Varying an antibody Fv against Pasteurella multocida PM0491

An arginine sits on a helix of PM0491, an uncharacterized protein from Pasteurella multocida, with an acidic loop beside it and hydrophobic helical side chains nearby. This is the surface that our antibody Fv faces. The structures and outcomes described here are all model predictions, and none has been tested in an experiment.

Target sequence: MQLVFSYIEHKSQVIPVCFWKENHQLHPLTGYLNDPMGGLNYFAFLDKVLSMLRDEDIQQGDISSNSWGVEIHGDQVYFCFLFAQEDTSLHFALSRAVLIDILVLWLAFRSQKPVAGYQEVLSFAEA

Starting Fv: VH: QVQLVQSGAEVKKPGASVKVSCKASGYTFTSYPIHWVRQAPGQGLEWMGYIKAANGETKYNEKFRGKATMTSDTSASTAYMELSSLRSDDTAVYYCARKAKYSYAFAYWGQGTTVTVSS VL: DIVMTQSPSTLSASVGDRVTITCKASQDVNRLLAWYQQKPGKAPKLLISDATRLVSGVPSRFSGSGSGTEFTLTISSLQPDDFATYFCQQDLFYPWTFGQGTKLEIK

Modelled complex:
Amino acid sequence: MQLVFSYIEHKSQVIPVCFWKENHQLHPLTGYLNDPMGGLNYFAFLDKVLSMLRDEDIQQGDISSNSWGVEIHGDQVYFCFLFAQEDTSLHFALSRAVLIDILVLWLAFRSQKPVAGYQEVLSFAEA
Amino acid sequence: QVQLVQSGAEVKKPGASVKVSCKASGYTFTSYPIHWVRQAPGQGLEWMGYIKAANGETKYNEKFRGKATMTSDTSASTAYMELSSLRSDDTAVYYCARKAKYSYAFAYWGQGTTVTVSS
Amino acid sequence: DIVMTQSPSTLSASVGDRVTITCKASQDVNRLLAWYQQKPGKAPKLLISDATRLVSGVPSRFSGSGSGTEFTLTISSLQPDDFATYFCQQDLFYPWTFGQGTKLEIK
């Protein structure tokens, strides 16, 4: 599975997007990474989420975005779509350590000068 | 208890190669990368890169690309770093290290392997 | 490469003193900063992760603060065991980089 971070041109702005290279359908992980959190506060959101994920004392915690319910449970993180929480096709689980790796790389990617067409591709084994 | 135990000191002539080992114990070797860090005499620390034992993935600090080759042997729970075409400025202590569970900070370090390159 | 600059390079202090060491990053590294202690002939020892998180087993007289580009390590009451060299390290951007070190010496 390959996760793509990309800068694209949209309505005269260069914005970051995240998608699966193999399948562009709605997916909980890419949905969560792309979820708008009130514009200028996105880095504050990432900072909060990473702070919680990296704290070994937190064994249960809520790191939800506007549209995605995301919960820390020990060494695993569980996703659901908040507007259809019983839709099991939009449930997803990921290793807590793998999510940290993805979010740190996403933070670094978003901290660069936006250049349309620039991409970074991440390869990792799915749990 | 996590432990990283490195091979002993090496004295080499310029142009030679050296292969430093780092044997890991106390955790699942494939669950964490092994990083390599260099410290020249009287100097600070330099991150050299990592190897992920699970899939052989490496990442190198560009400064050491072509100089260092990182490999691993999962059946022996051992990581290796080979330095090629040694020069006198390769004289340093070389550490292996492993990150903490949920941060990239190096919680565990080998004892270091001194490599001395002299003519 | 992100340059990590520590100050001071050398610090002389007495047992019981409050000591502050600073680390400046050339770019914003968020909270992805660690502090290490190193004694001669020994591997570095992790003290602080994520700028402020005290590692289990490290004495509570050690504390870290800061985010972004400026960080501090504070020892509230210096003990004989604390005379060593201290390094900061950023782990957000590859290649990961260390500060040049601060040697803490007995006065």

Numbering runs sequentially along each chain. Binder residues are marked VH or VL, and unmarked residues belong to the target. Each step is compared with the parent, the best design up to that point.

1. VL R31, in CDR-L1, forms a salt bridge with target D47. Does VL R31F weaken binding? No, binding is predicted to be stronger, and this variant becomes the parent. The phenylalanine lies against D47, L50 and S51, while VL N30 gains a hydrogen bond to D47 and VL D91 a salt bridge to R54. A ring probably covers this partly hydrophobic helix face better than a flexible, charged side chain.

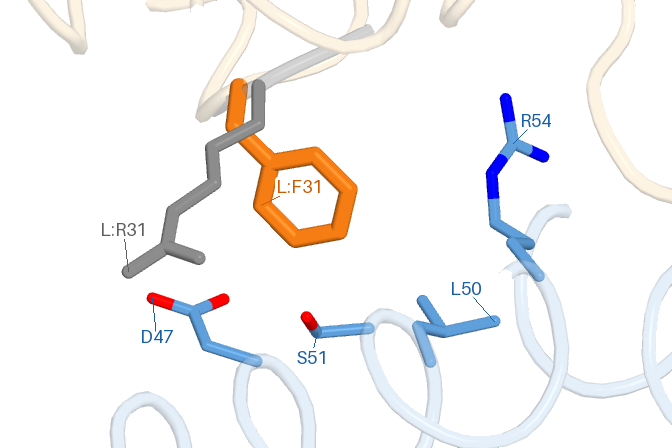
VL R31F, with the old side chain gray, the new one orange, and target D47, L50, S51 and R54 blue. These views use one predicted model apiece and draw its polar contacts as dashes; the description keeps to bonds found in a majority of the models.

2. VH Y102, in CDR-H3, touches target R54, E56, R96 and I100 and hydrogen-bonds to D75, while VL L92, in CDR-L3, rests on L107 and A108. What happens with VH Y102W and VL L92W together? Predicted binding falls steeply, so the parent stays. No reliable pose emerges. Tryptophan may be too bulky at either position, or at both.

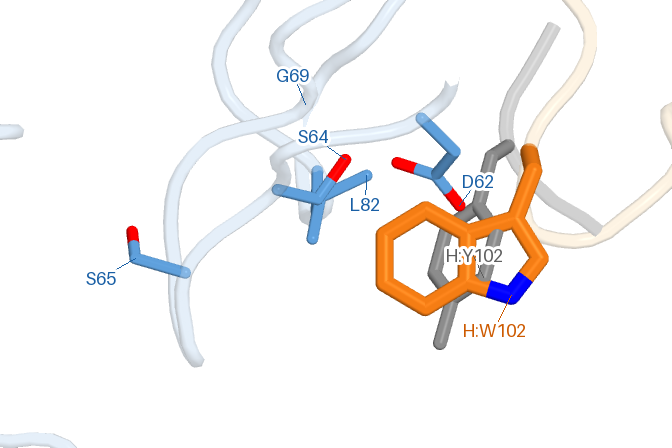
VH Y102W, with the parent overlaid on the new pose near target D62, S64, S65, G69 and L82.

3. Does VH Y102L alone, replacing that same tyrosine beside target R54 and D75, affect binding? It seems to: modelled binding is far weaker, and the change is dropped. The Fv cannot be placed with confidence. This step isolates the tyrosine, and suggests that its partly polar pocket needs the ring, the hydroxyl or both.

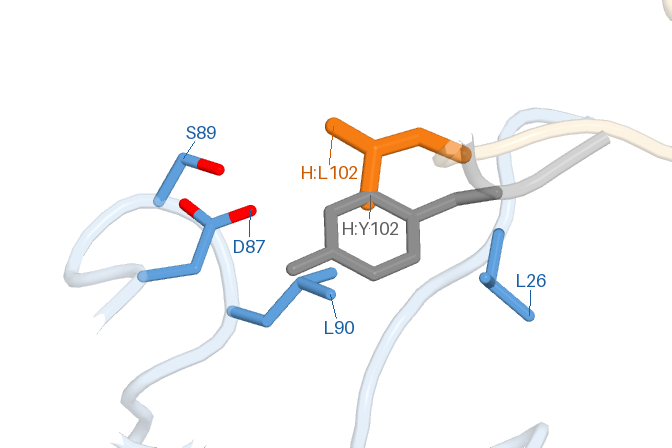
VH Y102L, with the parent overlaid on the new pose near target L26, D87, S89 and L90.

4. VL L32, in CDR-L1, leans on target R54 and V104, and VH Y102 also meets R54. Is pairing VH Y102E with VL L32G bad news? Yes, predicted binding suffers badly, and neither is kept. The pose is uncertain, but glutamate could be repelled by E56 and D75, and glycine could leave a gap over V104.

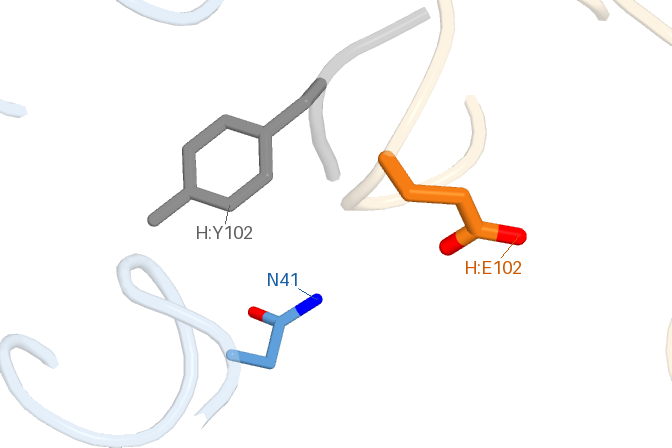
VH Y102E, with the parent overlaid on the new pose near target N41.

5. Neither VH K99, in CDR-H3, nor VL V55, in CDR-L2, keeps a steady hold on the target. Do VH K99T and VL V55R make a weaker binder? No, the prediction is a slightly stronger one, and both carry forward. The threonine makes no lasting contact, while the arginine forms a salt bridge with E56. Matching the acidic loop plausibly helps, though the step does not separate the two changes.

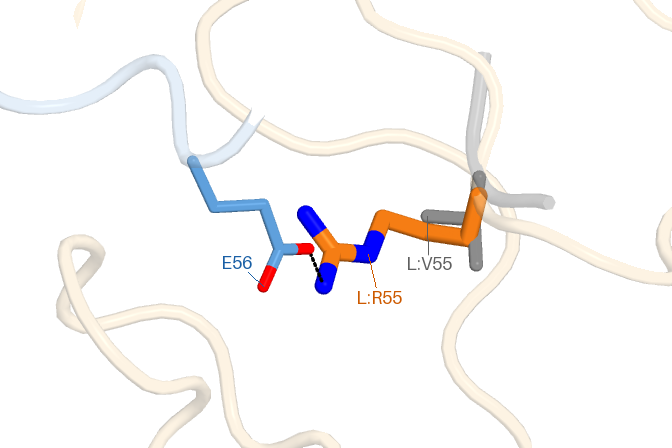
VL V55R beside target E56.

6. In CDR-L3, VL D91 pairs with target R54, and VL L92 touches L107 and A108. What follows from introducing VL D91M and VL L92Y? Computed binding drops sharply, and the parent stands. There is no dependable pose to inspect. Losing a charge partner for R54 could be responsible, as could crowding the helix with a tyrosine.

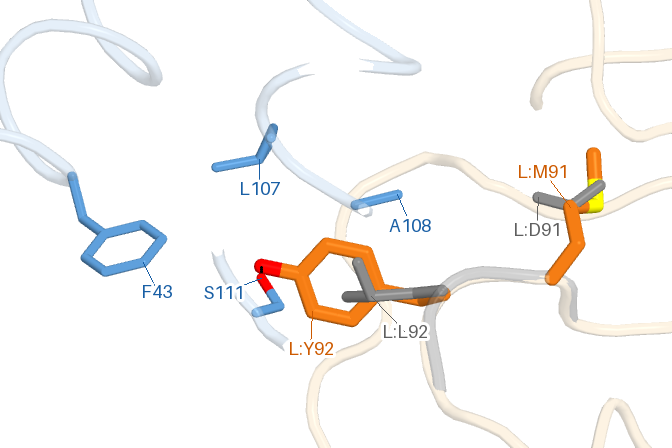
VL D91M and VL L92Y, with the parent overlaid on the new pose near target F43, L107, A108 and S111.

7. VL F31 covers target D47, L50 and S51, and VL L32 meets R54 and V104. Do VL F31I and VL L32D make a difference? Apparently so: expected binding weakens greatly, and both are discarded. The model settles on no trustworthy arrangement. Burying a carboxylate against V104 may be costly, and isoleucine may cover less of the helix than the ring does.

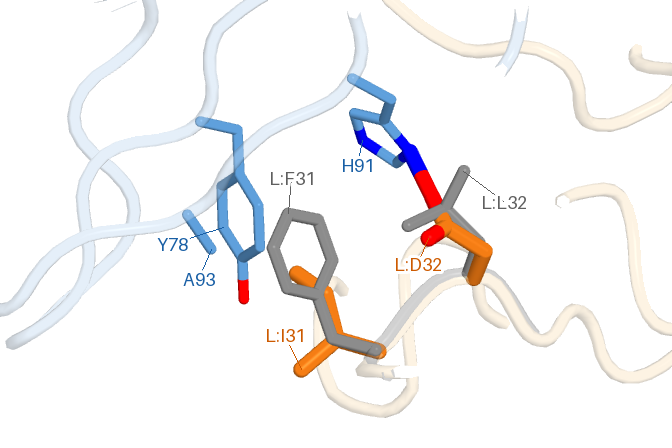
VL F31I and VL L32D, with the parent overlaid on the new pose near target Y78, H91 and A93.

8. VH A107, in CDR-H3, has no regular target contact, while VL N30, in CDR-L1, hydrogen-bonds to D47 and touches L107. Do VH A107K and VL N30S spell trouble? No, predicted binding rises, and this variant becomes the parent. Serine keeps the bond to D47 but lets go of L107, and the lysine finds no steady partner. These contacts do not explain the gain.

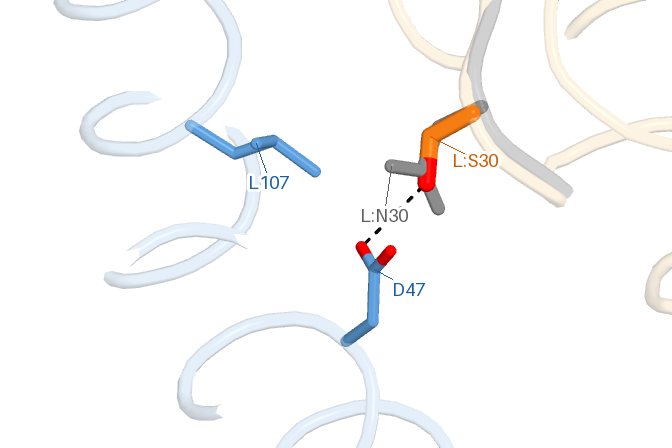
VL N30S with target D47 and L107.

9. In CDR-L2, VL T52 makes no consistent contact, while VL R53 forms a salt bridge with target D55 and hydrogen-bonds to the backbone of S51 and R54. Do VL T52K and VL R53K weaken binding? No, it is predicted to be about the same, and the parent is retained. VL K52 finds no partner, and VL K53 exchanges the backbone bonds for an added salt bridge to D57, perhaps an even trade.

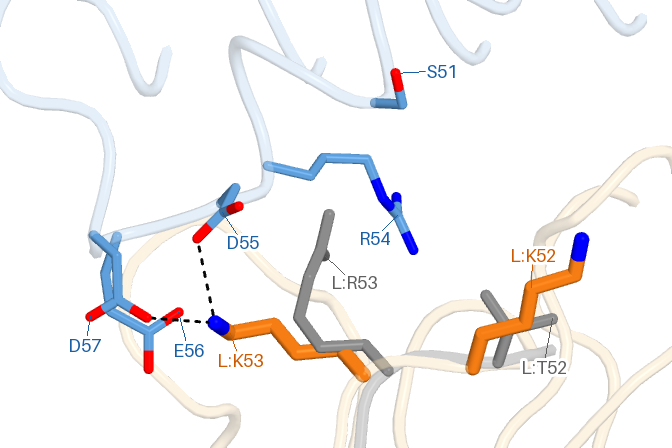
VL T52K and VL R53K with target S51, R54, D55, E56 and D57.

10. VH F106, in CDR-H3, lacks a stable target contact, and VL D91 pairs with R54. Where does binding go with VH F106L and VL D91E? In the model it roughly stays put, so neither is adopted. Glutamate preserves the salt bridge, suggesting that either acid can serve. Gains elsewhere, such as VH K52 pairing with D101, may offset losses that include the link from VL R55 to E56.

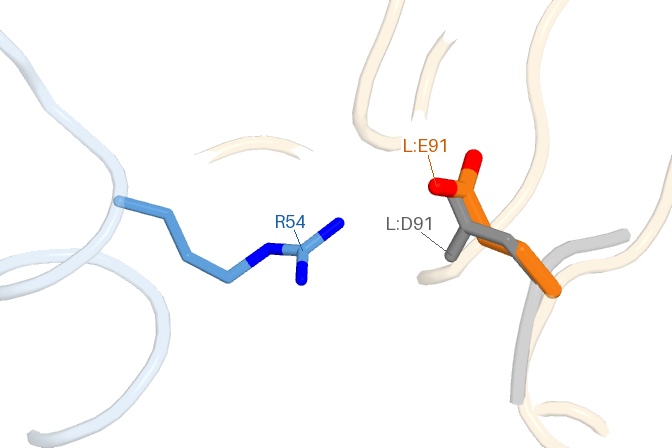
VL D91E beside target R54.

11. VH K101, in CDR-H3, forms a salt bridge with target D75. Does VH K101I affect binding? It doesn't appear to: the prediction hardly moves, and the lysine stays. Isoleucine rests against E56 instead, VH Y102 loses its hydrogen bond to D75, and VL Y94 reaches L105. The bonds to D75 seem replaceable, which hints that the tyrosine matters largely through the fit of its ring.

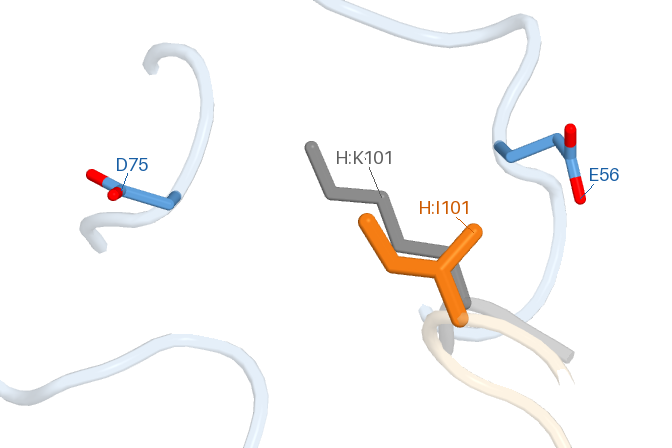
VH K101I with target E56 and D75.

12. VL R53 holds target D55 and the backbone of S51 and R54. Is VL R53K by itself bad news? No, the predicted effect is about neutral, and the parent remains. Lysine again pairs with D55 and D57 without the backbone bonds, so positive charge probably counts for more here than the shape of arginine.

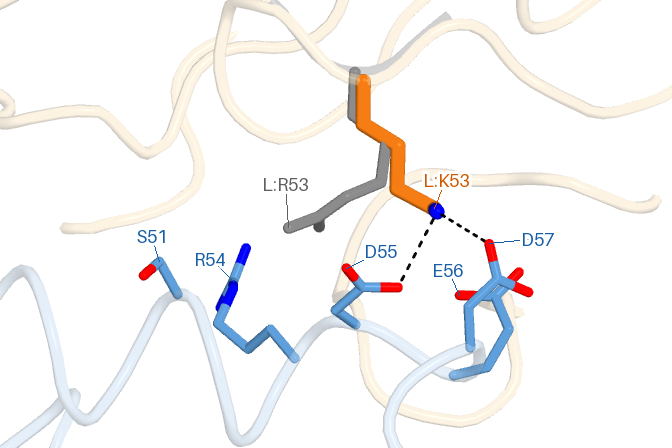
VL R53K with target S51, R54, D55, E56 and D57.

13. VL F31 lies on target D47, L50 and S51, and VL F93, in CDR-L3, touches A108. Do VL F31Y and VL F93L give a weaker binder? Yes, a far weaker one by prediction, and both are set aside. Tyrosine still touches D47 and L50 and hydrogen-bonds to the S51 backbone, while leucine still meets A108. VL R53 loses its bond to the R54 backbone and VL R55 its bridge to E56, but such modest shifts do not account for so large a drop.

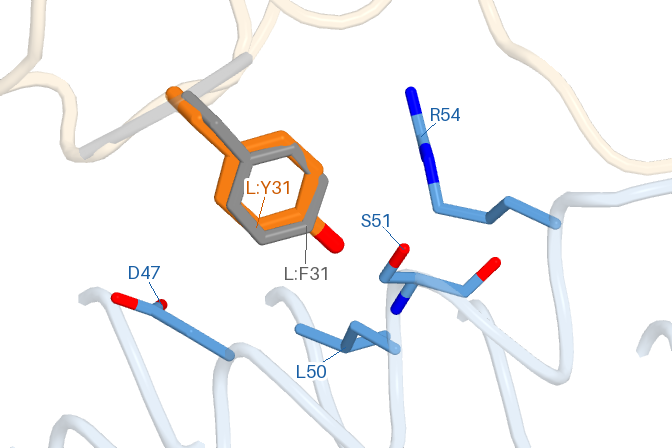
VL F31Y with target D47, L50, S51 and R54.

14. VL L32 sits against target R54 and V104. What happens on introducing VL L32F? Modelled binding decreases, so the leucine is kept. The ring reaches L50 and L107 as well, yet VL L92 loses A108, VL R55 loses E56, and VL R53 loses the S51 backbone. The extra bulk may nudge neighboring loops out of place.

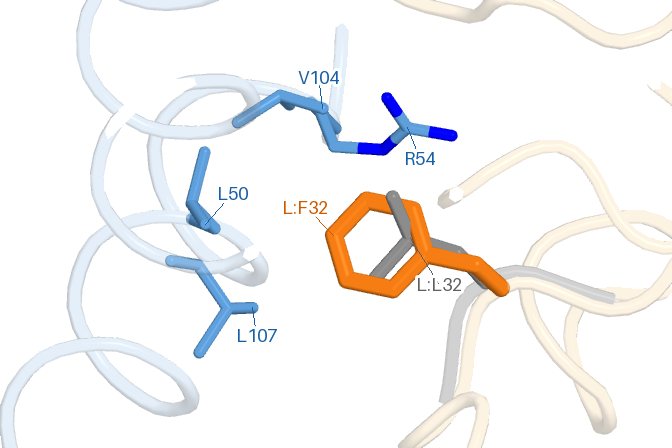
VL L32F with target L50, R54, V104 and L107.

15. With VL F31 covering the helix at target L50 and VL R53 holding D55, do VL F31K and VL R53K alter binding? They seem to: predicted binding weakens slightly, and the pair is not kept. VL K31 has no steady contact, while VL K53 pairs with D55 and D57. Since VL R53K alone is neutral in step 12, the missing ring is the likelier cause.

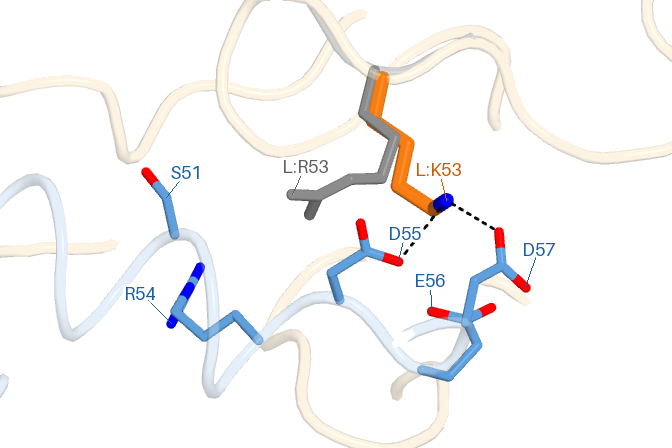
VL R53K with target S51, R54, D55, E56 and D57.

The best design overall is the parent from step 8, carrying VH K99T, VH A107K, VL N30S, VL R31F and VL V55R. It is predicted to bind far better than the starting Fv, and its interface is modelled with confidence.

Final Fv: VH: QVQLVQSGAEVKKPGASVKVSCKASGYTFTSYPIHWVRQAPGQGLEWMGYIKAANGETKYNEKFRGKATMTSDTSASTAYMELSSLRSDDTAVYYCARTAKYSYAFKYWGQGTTVTVSS VL: DIVMTQSPSTLSASVGDRVTITCKASQDVSFLLAWYQQKPGKAPKLLISDATRLRSGVPSRFSGSGSGTEFTLTISSLQPDDFATYFCQQDLFYPWTFGQGTKLEIK

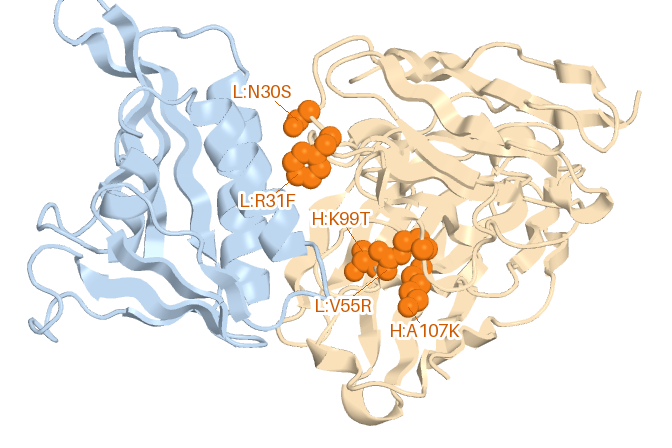
The whole final complex, with the target pale blue, the binder pale orange, and side chains that differ from the start as orange spheres.

The predictions favor a binder that surrounds target R54, with VH Y102 and VL L32 against it and acids at VL 50 and VL 91 meeting its charge. Along the helices, they favor phenylalanine at VL 31 over L50, and retain VL L92 and VL F93 near A108, VL S30 bonded to D47, and VH Y104 bonded to D101. The acidic loop appears to suit positive charge: arginine or lysine at VL 53, and probably arginine at VL 55. VH 101 accepts either lysine or isoleucine.

The predictions argue most directly against losing the tyrosine at VH 102 or enlarging VL 32 to phenylalanine, and they disfavor a positive charge at VL 31. Glycine or aspartate at VL 32, methionine at VL 91, large rings at VL 92, leucine at VL 93, and isoleucine or tyrosine at VL 31 also look risky, although each appears only alongside another change.